# Mutating a nanobody against a PIN domain protein

The target was a PIN domain-containing protein from Ignavibacteriota, and the sequence used may represent just one of its domains.

Target sequence: MNQKTIPRFLIETDVLADHLITDSKTESYLIKLMKSGICFTSVLNASELFLLTDSQLELQRVNDVLYSIKVLGIHARYSLSVPKYKNRFNNLRDTLFYILADLNKLTIVSLKPDRFNNINVNSYHPEFIISQVF

Starting nanobody (VHH): QVQLVESGGGLVQAGGSLRLSCGASGTISSLFNIGWYRQASGKQRELVASIANDGRLKYADSVKGRFTISRDNAKNTVYLQMNSLKPEDTAVYYCKALLLTSTYAGSYWGQGTQVTVSS

The predicted pose of the binder on its target:
């Protein structure tokens, strides 16, 4: 990555969930990404992460993760871009997530990046990002 | 929706072995994570072992070398082979799965199975 420009990542729910299941003695993908650039996620991803929790301890861990990164809302105008992408994704959730990345000029980071492959938005697995950082 | 049913618990003498099974109603290869937790009387539930979707295994330090988690995708079943059991392993053992797709996020627990290790 260009060292003059700090990378800006939009972190998919699967990378956040991976952090929560990673051994506390092991540096997760999320931690490595936070060292490599500015990490964002969205209210969609935060909501999905909360749906995985079953205890107050897990809720606190999710809150701690979300406090450590930037959580973006879904702007009302994003709906105006939906028709442009309706035949590229199988569902509204992925469409809105992609629009958020596109309009905020963020790089998507996901364990399954291929479903977001497009000319306007880069989508990578964490290992690809990490391998390019010194 | 995923339903999980544990079996194989029981009473065993220290040094003995048990094999726990967790049968799933859904396809286990599509789960983000599936594994075993245990709760001893008066303690918080703790992770014992898990398998992530990508095959990564995780074990609690207290069970490494004695317990083995495995899965059989054809039978939709996850196993916990417990060897060299100690009285400290006495607990209710729960199977837990995480499902994460483009349209759903949630967790599922089984009912639990009691394991009692006598000295």
């Amino acid at each position: 990555m260009n060292q003059k420009t700090i990378p800006r990542f939009l972190i998919e729910t699967d990378v956040l969930a991976d952090h929560l299941i990673t051994d506390s003695k092991t540096e997760s993908y999320l931690i490595k990404l936070m060292k490599s650039g500015i990490c964002f996620t969205s209210v969609l991803n935060a909501s999905e992460l909360f749906l995985l929790t079953d205890s107050q301890l897990e809720l606190q861990r999710v809150n701690d993760v979300l406090y450590s990164i930037k959580v973006l809302g879904i702007h009302a105008r994003y709906s105006l871009s939906v028709p442009k992408y309706k035949n590229r994704f199988n569902n509204l959730r992925d469409t809105l997530f992609y629009i958020l990345a596109d309009l905020n000029k963020l790089t998507i980071v996901s364990l399954k990046p291929d479903r977001f492959n497009n000319i306007n938005v880069n989508s990578y697995h964490p290992e690809f990002i990490i391998s390019q950082v010194f | 929706q995923v339903q999980l049913v544990e079996s194989g618990g029981g009473l065993v003498q220290a040094g003995g072995s048990l094999r726990l099974s967790c049968g799933a109603s859904g396809t286990i290869s599509s789960l983000f994570n599936i594994g075993w937790y245990r709760q001893a009387s008066g303690k918080q539930r703790e992770l014992v072992a898990s398998i992530a979707n990508d095959g990564r295994l995780k074990y609690a330090d207290s069970v490494k070398g004695r317990f083995t988690i495995s899965r059989d995708n054809a039978k939709n079943t996850v196993y916990l082979q417990m060897n060299s059991l100690k009285p400290e392993d006495t607990a209710v053992y729960y199977c837990k799965a995480l499902l994460l797709t483009s349209t759903y996020a949630g967790s599922y627990w089984g009912q639990g199975t009691q394991v009692t290790v006598s000295s």

Residues are numbered sequentially along each chain, with no antibody numbering scheme. All structures and binding effects described here came from computation rather than experiment.

The target site was mostly helical and rich in acidic side chains. One stretch carried D14 and D18 alongside T13, A17 and I21. Another carried E48, D54 and E58 alongside L51 and L52. Target N91, R93, D94, L111 and R115 also contributed.

The starting nanobody met the first stretch with CDR1, CDR2 and L100 of CDR3, and the second mainly with CDR3. It served as the first lead, and each trial was built on and compared with the current lead.

## Trial 1: L100M

L100M, in CDR3, was predicted to destabilize the complex greatly. The binder's leucine had rested against target T13 and D14. Methionine kept those contacts and also reached target L52, so lost contacts did not explain the result. Perhaps branched leucine fitted the space better than a flexible, unbranched chain. The starting design remained the lead.

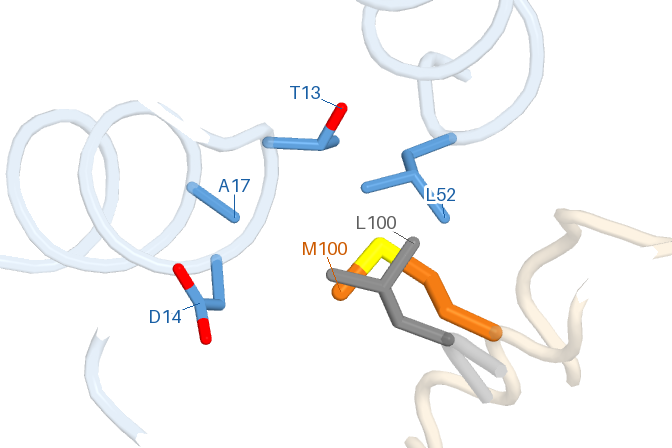
Binder L100M near target T13, D14, A17 and L52, with the old side chain in gray, the new one in orange and target residues in blue. The close-ups each come from a single predicted structure, whose polar contacts are dashed; the text counts only contacts that most of the models share.

## Trial 2: S102I

S102I made the nanobody less likely to bind, by the model. This CDR3 serine had formed a hydrogen bond with target D94, whereas isoleucine lay against target R115. A hydrocarbon side chain cannot hydrogen-bond, which probably made it a poorer match for these charged surroundings. Serine stayed.

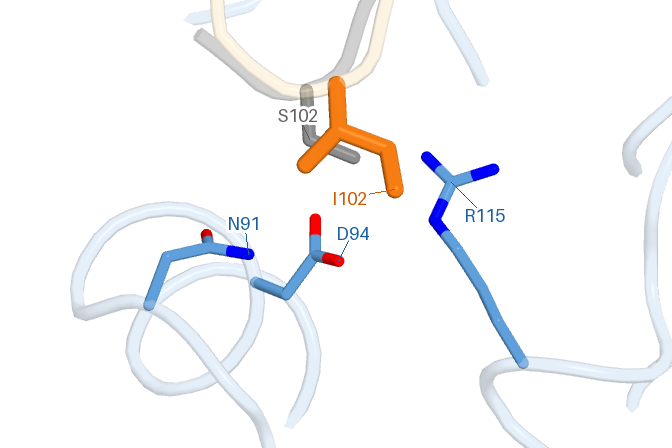
Binder S102I with target N91, D94 and R115.

## Trial 3: K96R

K96R, at the base of CDR3, was predicted to stabilize the complex. Lysine had formed a salt bridge with target E58. Arginine kept it, added another with target D54 and hydrogen-bonded to the backbone of target L52. Its broad guanidinium group can donate hydrogen bonds in several directions, which likely suited this cluster of acceptors. The variant became the current lead.

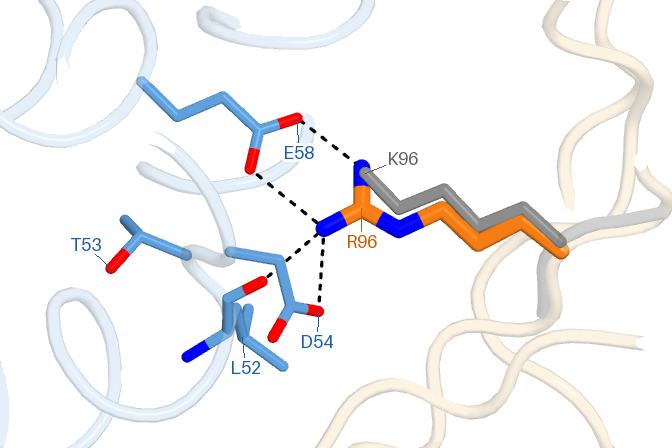
Binder K96R with target L52, T53, D54 and E58.

## Trial 4: S107Q

With S107Q, the nanobody was more likely to bind, by the model. The CDR3 serine had hydrogen-bonded to target D54. Glutamine bonded instead to the backbone of target L51 and T53, plausibly because its longer side chain carried an amide within reach of them.

Other contacts adjusted too. Binder Y37 gained a hydrogen bond to target E58, and binder R56 gained one to target T22. Target D54 lost its salt bridge with binder R96 and its hydrogen bond with binder W109, while binder A105 left target L52. S107Q joined K96R in the lead.

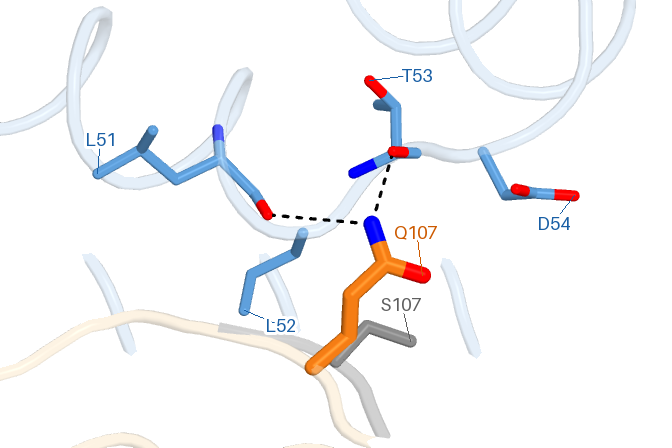
Binder S107Q with target L51, L52, T53 and D54.

## Trial 5: F32V/K58L/R96G/L100M

F32V/K58L/R96G/L100M left the nanobody far less likely to bind, by the model, and no reliable bound arrangement emerged. In the lead, CDR1 residue F32 had covered target D14, A17, D18 and I21, a span valine would struggle to match. CDR2 residue K58 had touched target D23 but sat near the like-charged target R61. Glycine removed the binder's R96 side chain altogether, and L100M had already fared badly alone. The blame could not be apportioned, and the set was dropped.

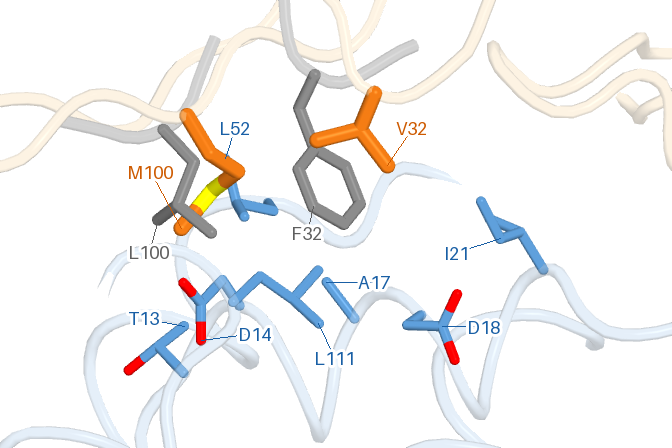
Binder F32V/L100M with target T13, D14, A17, D18, I21, L52 and L111.

## Trial 6: R96N

The model predicted that R96N would strongly destabilize the complex. Binder R96 had held target E58 and the backbone of target L52, but asparagine made no consistent contact. Binder W109 also lost touch with target D54. Since lysine and arginine had both reached E58, the position appeared to need length and positive charge, and asparagine offered neither. Arginine was retained.

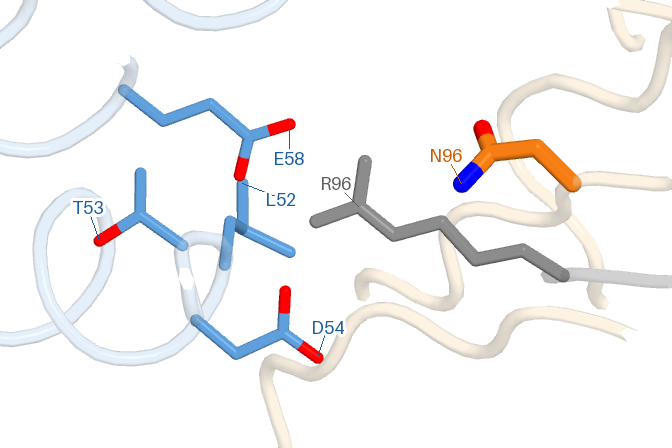
Binder R96N with target L52, T53, D54 and E58.

## Trial 7: F32W/A52E/R56K/R96Y

For F32W/A52E/R56K/R96Y, the prediction was a severely destabilized complex, with no trustworthy placement of the binder. Tryptophan enlarged the binder's ring at 32. In CDR2, glutamate replaced an alanine that had grazed target I21, bringing negative charge toward an acidic site. Lysine replaced the arginine that had engaged target D18 and T22, and tyrosine removed the charge facing target E58. Any of these could have contributed, and none was kept.

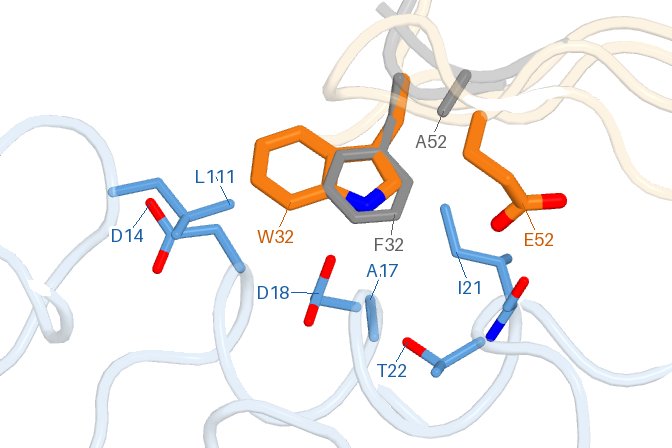
Binder F32W/A52E, laid onto the earlier design's pose, with target D14, A17, D18, I21, T22 and L111.

## Trial 8: G106L

G106L, in CDR3, made binding much less likely, by the model. Glycine had only brushed target L51 and L52, and leucine merely brushed L52. Binder R56 gained contact with target Y29, and binder A105 with target L52. However, binder F32 left target I21, and the hydrogen bonds from binder Y37 and R56 to target E58 and T22 disappeared. These scattered changes suggested that glycine helped the loop take its shape. The lead was unchanged.

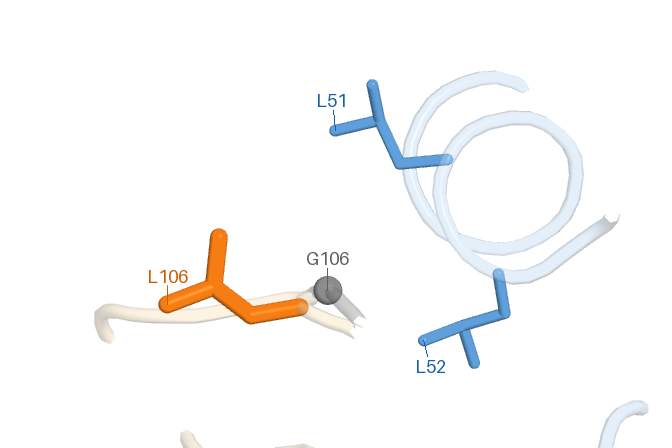
Binder G106L with target L51 and L52.

## Trial 9: F32Y/A52F/T103S/G106S

Together, F32Y/A52F/T103S/G106S were predicted to destabilize the complex greatly, and the model found no dependable way to seat the binder. The set added a hydroxyl to the binder's ring at 32 and put a bulky ring at 52, near target I21. In CDR3, it trimmed the threonine touching target N91 and replaced the glycine at 106. Crowding or an altered loop was plausible, but no cause was isolated. The variant was discarded.

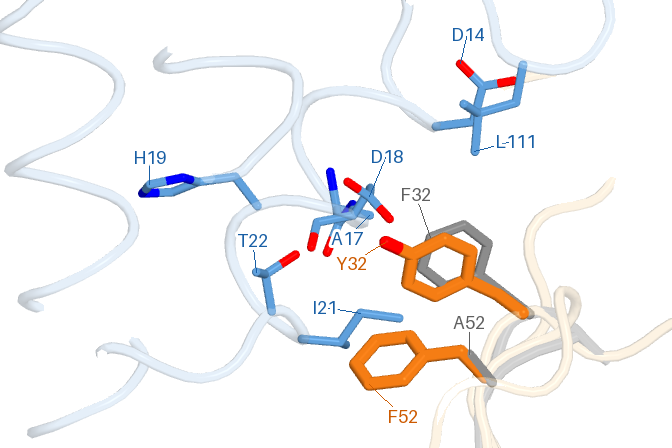
Binder F32Y/A52F, laid onto the earlier design's pose, with target D14, A17, D18, H19, I21, T22 and L111.

## Trial 10: F32Y/A52V/R96K/S102G

The F32Y/A52V/R96K/S102G variant was far less likely to bind, by the model, and its position on the target was uncertain. It altered binder residues 32 and 52, both near target I21, and undid the favorable K96R. It also removed the side chain of binder S102, which by then only skimmed target N91, R93, D94 and R115. Lysine at 96 had been workable in the starting design, so that reversion probably was not the whole explanation. The lead stood.

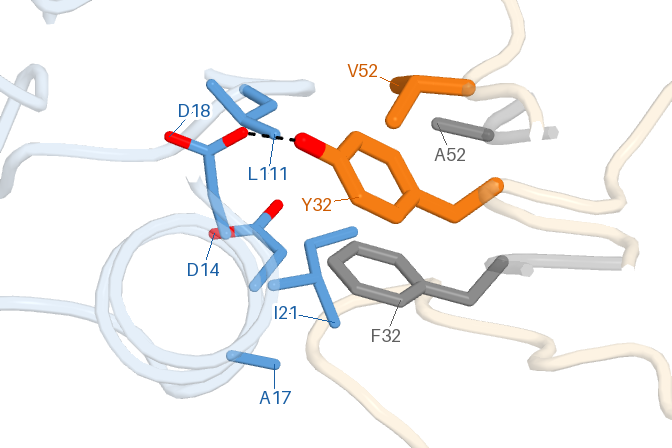
Binder F32Y/A52V with target D14, A17, D18, I21 and L111.

## Trial 11: N33W/K58R/T103S/Y104R

The combination N33W/K58R/T103S/Y104R was predicted to stabilize the complex. In CDR1, tryptophan lay against target I21 as asparagine had, offering a larger nonpolar face. In CDR2, arginine lightly touched target I21, T22 and D23, without lysine's close approach to the positively charged target R61. In CDR3, serine at 103 had weaker contact with target N91 than threonine, and neither residue at 104 engaged the target consistently.

Binder Q107 now rested against target L52 and D54, hydrogen-bonding to D54 instead of the T53 backbone. Binder Y37 lost its bond to target E58. Better nonpolar contact or less repulsion might have helped, but no single mutation could be credited. All four entered the current lead.

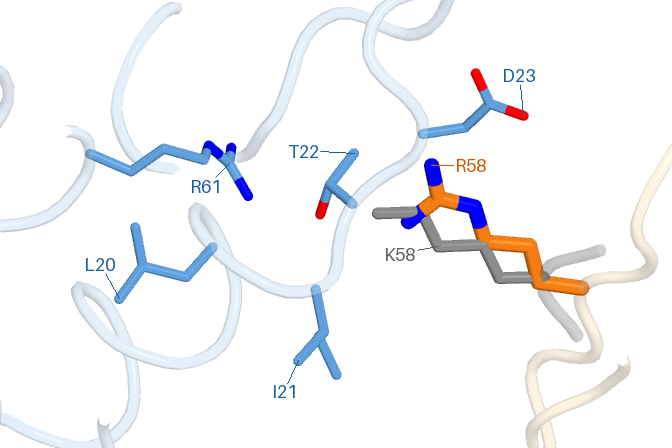
Binder K58R with target L20, I21, T22, D23 and R61.

## Trial 12: L98S

L98S sharply lowered the likelihood of binding, by the model. This CDR3 leucine had nestled against target L52, and with serine the binder had no credible bound position. A small polar side chain probably could not cover that hydrophobic surface, and it may also have supported the loop less well. Leucine was kept.

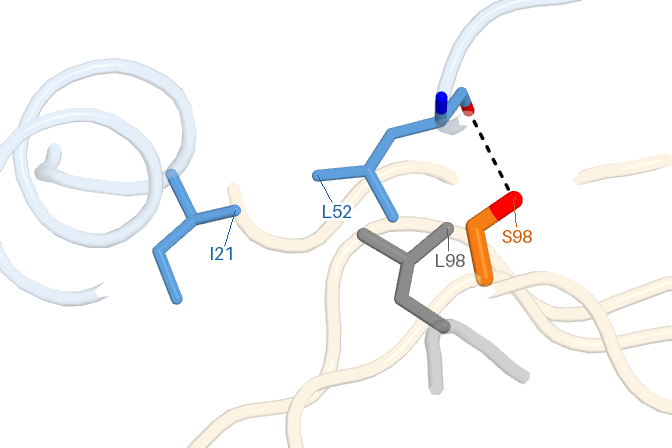
Binder L98S with target I21 and L52.

## Trial 13: L98W/L100T/A105V/G106P

L98W/L100T/A105V/G106P, all in CDR3, were predicted to destabilize the complex heavily, and the binder shifted on the target. Tryptophan reached target A17 and I21 as well as L52. Threonine at 100 left target T13 and D14 and made a backbone hydrogen bond with target K112. Valine at 105 moved onto target T13, D14 and A17, abandoning alanine's contacts with E48 and L51. Proline, which restricts the backbone, made no lasting contact, and binder F32 lost target D14.

New contacts elsewhere, including a hydrogen bond from binder S103 to target R115, apparently did not compensate for the rearrangement. The set was not carried forward.

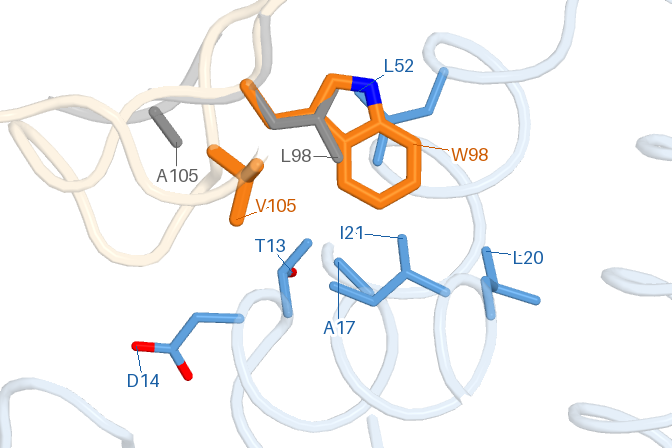
Binder A105V/L98W, with the old binder laid onto the new pose, near target T13, D14, A17, L20, I21 and L52.

## Trial 14: G106Y

By the model, G106Y was less likely to bind. Where glycine had grazed target L51 and L52, tyrosine grazed only L52. Binder A105 regained target L52, while binder Q107 traded its contacts with target L52 and D54 for hydrogen bonds to the L51 and T53 backbone.

Tyrosine cost less than the smaller leucine had, though on a different lead, so bulk alone was an incomplete explanation. Loss of glycine's backbone freedom could account for both. Glycine remained.

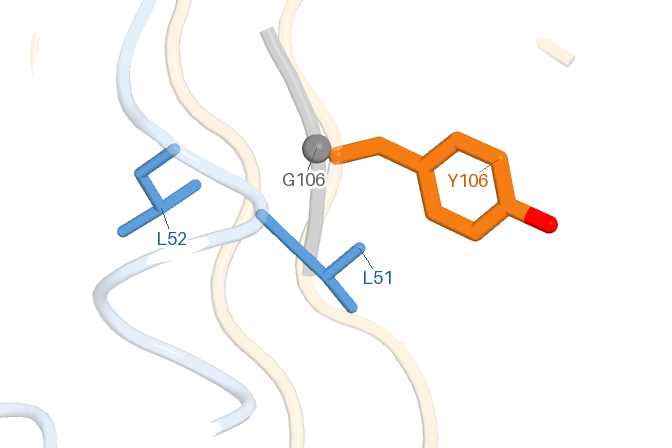
Binder G106Y with target L51 and L52.

## Trial 15: S103G

S103G left the predicted stability of the complex about the same. The CDR3 serine had made slight contact with target N91, and glycine made similarly slight contact with target R93. Binder S102 regained its hydrogen bond to target D94, with no clear benefit. The side chain at 103 seemed to contribute little, and the lead kept serine.

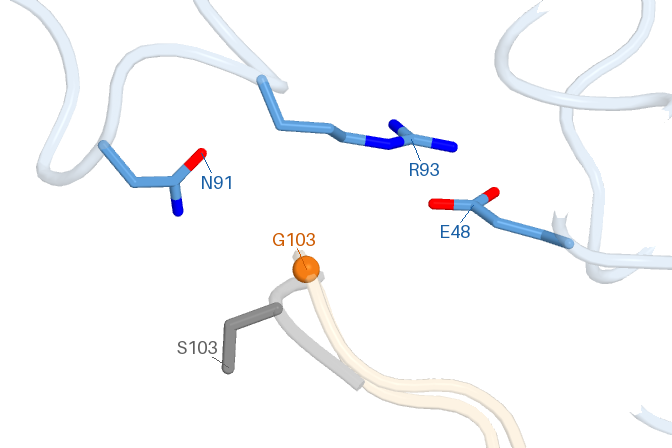
Binder S103G with target E48, N91 and R93.

## Trial 16: L98Y

With L98Y, the nanobody was about as likely to bind as the current lead, by the model. Tyrosine preserved leucine's contact with target L52 and extended to target I21, while binder F32 picked up target L111. Considered alongside L98S, this suggested that the position needed a substantial nonpolar surface, but that extra reach added little. Leucine stayed in the lead.

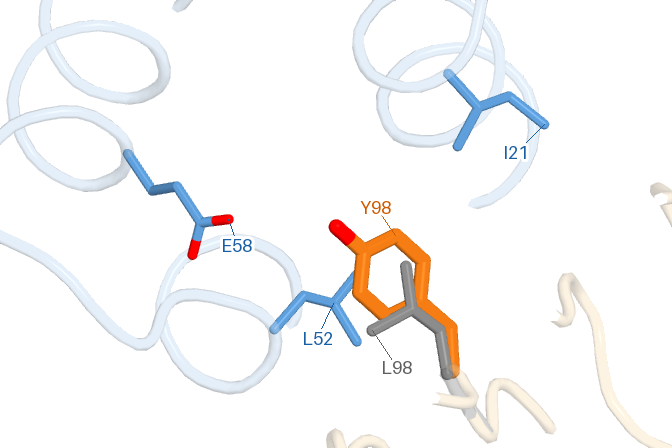
Binder L98Y with target I21, L52 and E58.

## Trial 17: F32R/R56H/R58H/A105R

A large destabilization was predicted for F32R/R56H/R58H/A105R, and no convincing complex emerged. Arginine replaced both the binder's ring at 32 and the small alanine that had fitted against target E48 and L51. Histidine, shorter and mostly neutral, replaced binder R56, the partner of target D18, and the lightly engaged binder R58. The individual effects were unresolved, but moving positive charge to other positions near the target's acids was evidently not enough. The variant was set aside.

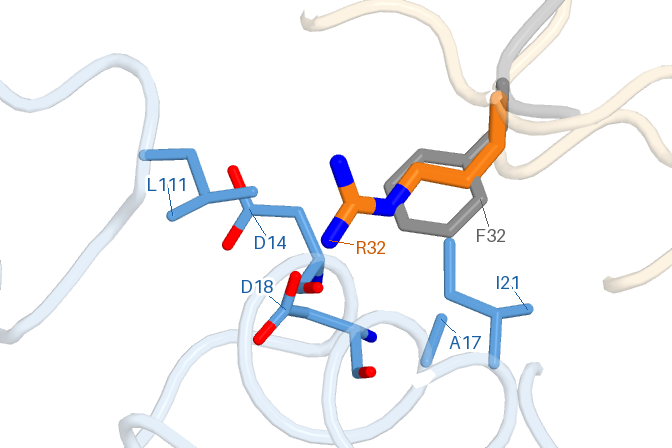
Binder F32R, laid onto the earlier design's pose, with target D14, A17, D18, I21 and L111.

## The resulting design

The best design overall came from trial 11 and carried N33W/K58R/K96R/T103S/Y104R/S107Q. By the model, it was far more likely to bind than the starting nanobody, and its interface was predicted with confidence. One possible repulsion remained, between the binder's D54 and the target's D18.

Final sequence: QVQLVESGGGLVQAGGSLRLSCGASGTISSLFWIGWYRQASGKQRELVASIANDGRLRYADSVKGRFTISRDNAKNTVYLQMNSLKPEDTAVYYCRALLLTSSRAGQYWGQGTQVTVSS

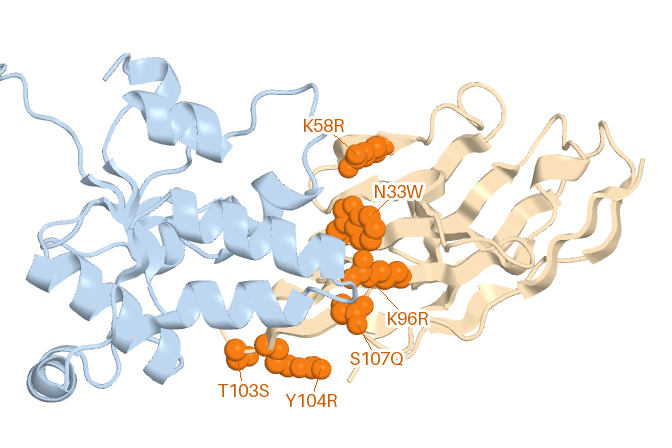
The whole final complex, with the target in pale blue, the binder in pale orange and side chains that differ from the start as orange spheres.

## What this target wants from a binder

The predictions favored long, polar side chains around the target's L51 to E58 stretch. At binder position 96, arginine did best, pairing with target E58 and the L52 backbone. At 107, glutamine outperformed serine, although its partners varied between designs.

They also favored well-fitted nonpolar contacts: leucine or tyrosine at binder 98 against target L52, and leucine at 100 against target T13 and D14. Glycine was preferred at 106, and serine over isoleucine at 102, while 103 accepted serine or glycine.

Binder F32 spanned the target's D14 to I21 surface, R56 engaged target D18 and T22, and A105 sat against target E48 and L51. Every variant altering them was predicted to bind far more poorly, but each carried other mutations, so keeping them was a precaution rather than a demonstrated requirement. Likewise, binder W33, R58 and R104 were supported only as part of a group.

The predictions argued against a short neutral residue at binder 96, a small polar one at 98, methionine at 100, a hydrophobic one at 102, and replacing the glycine at 106. Reaching additional target residues did not by itself improve predicted binding.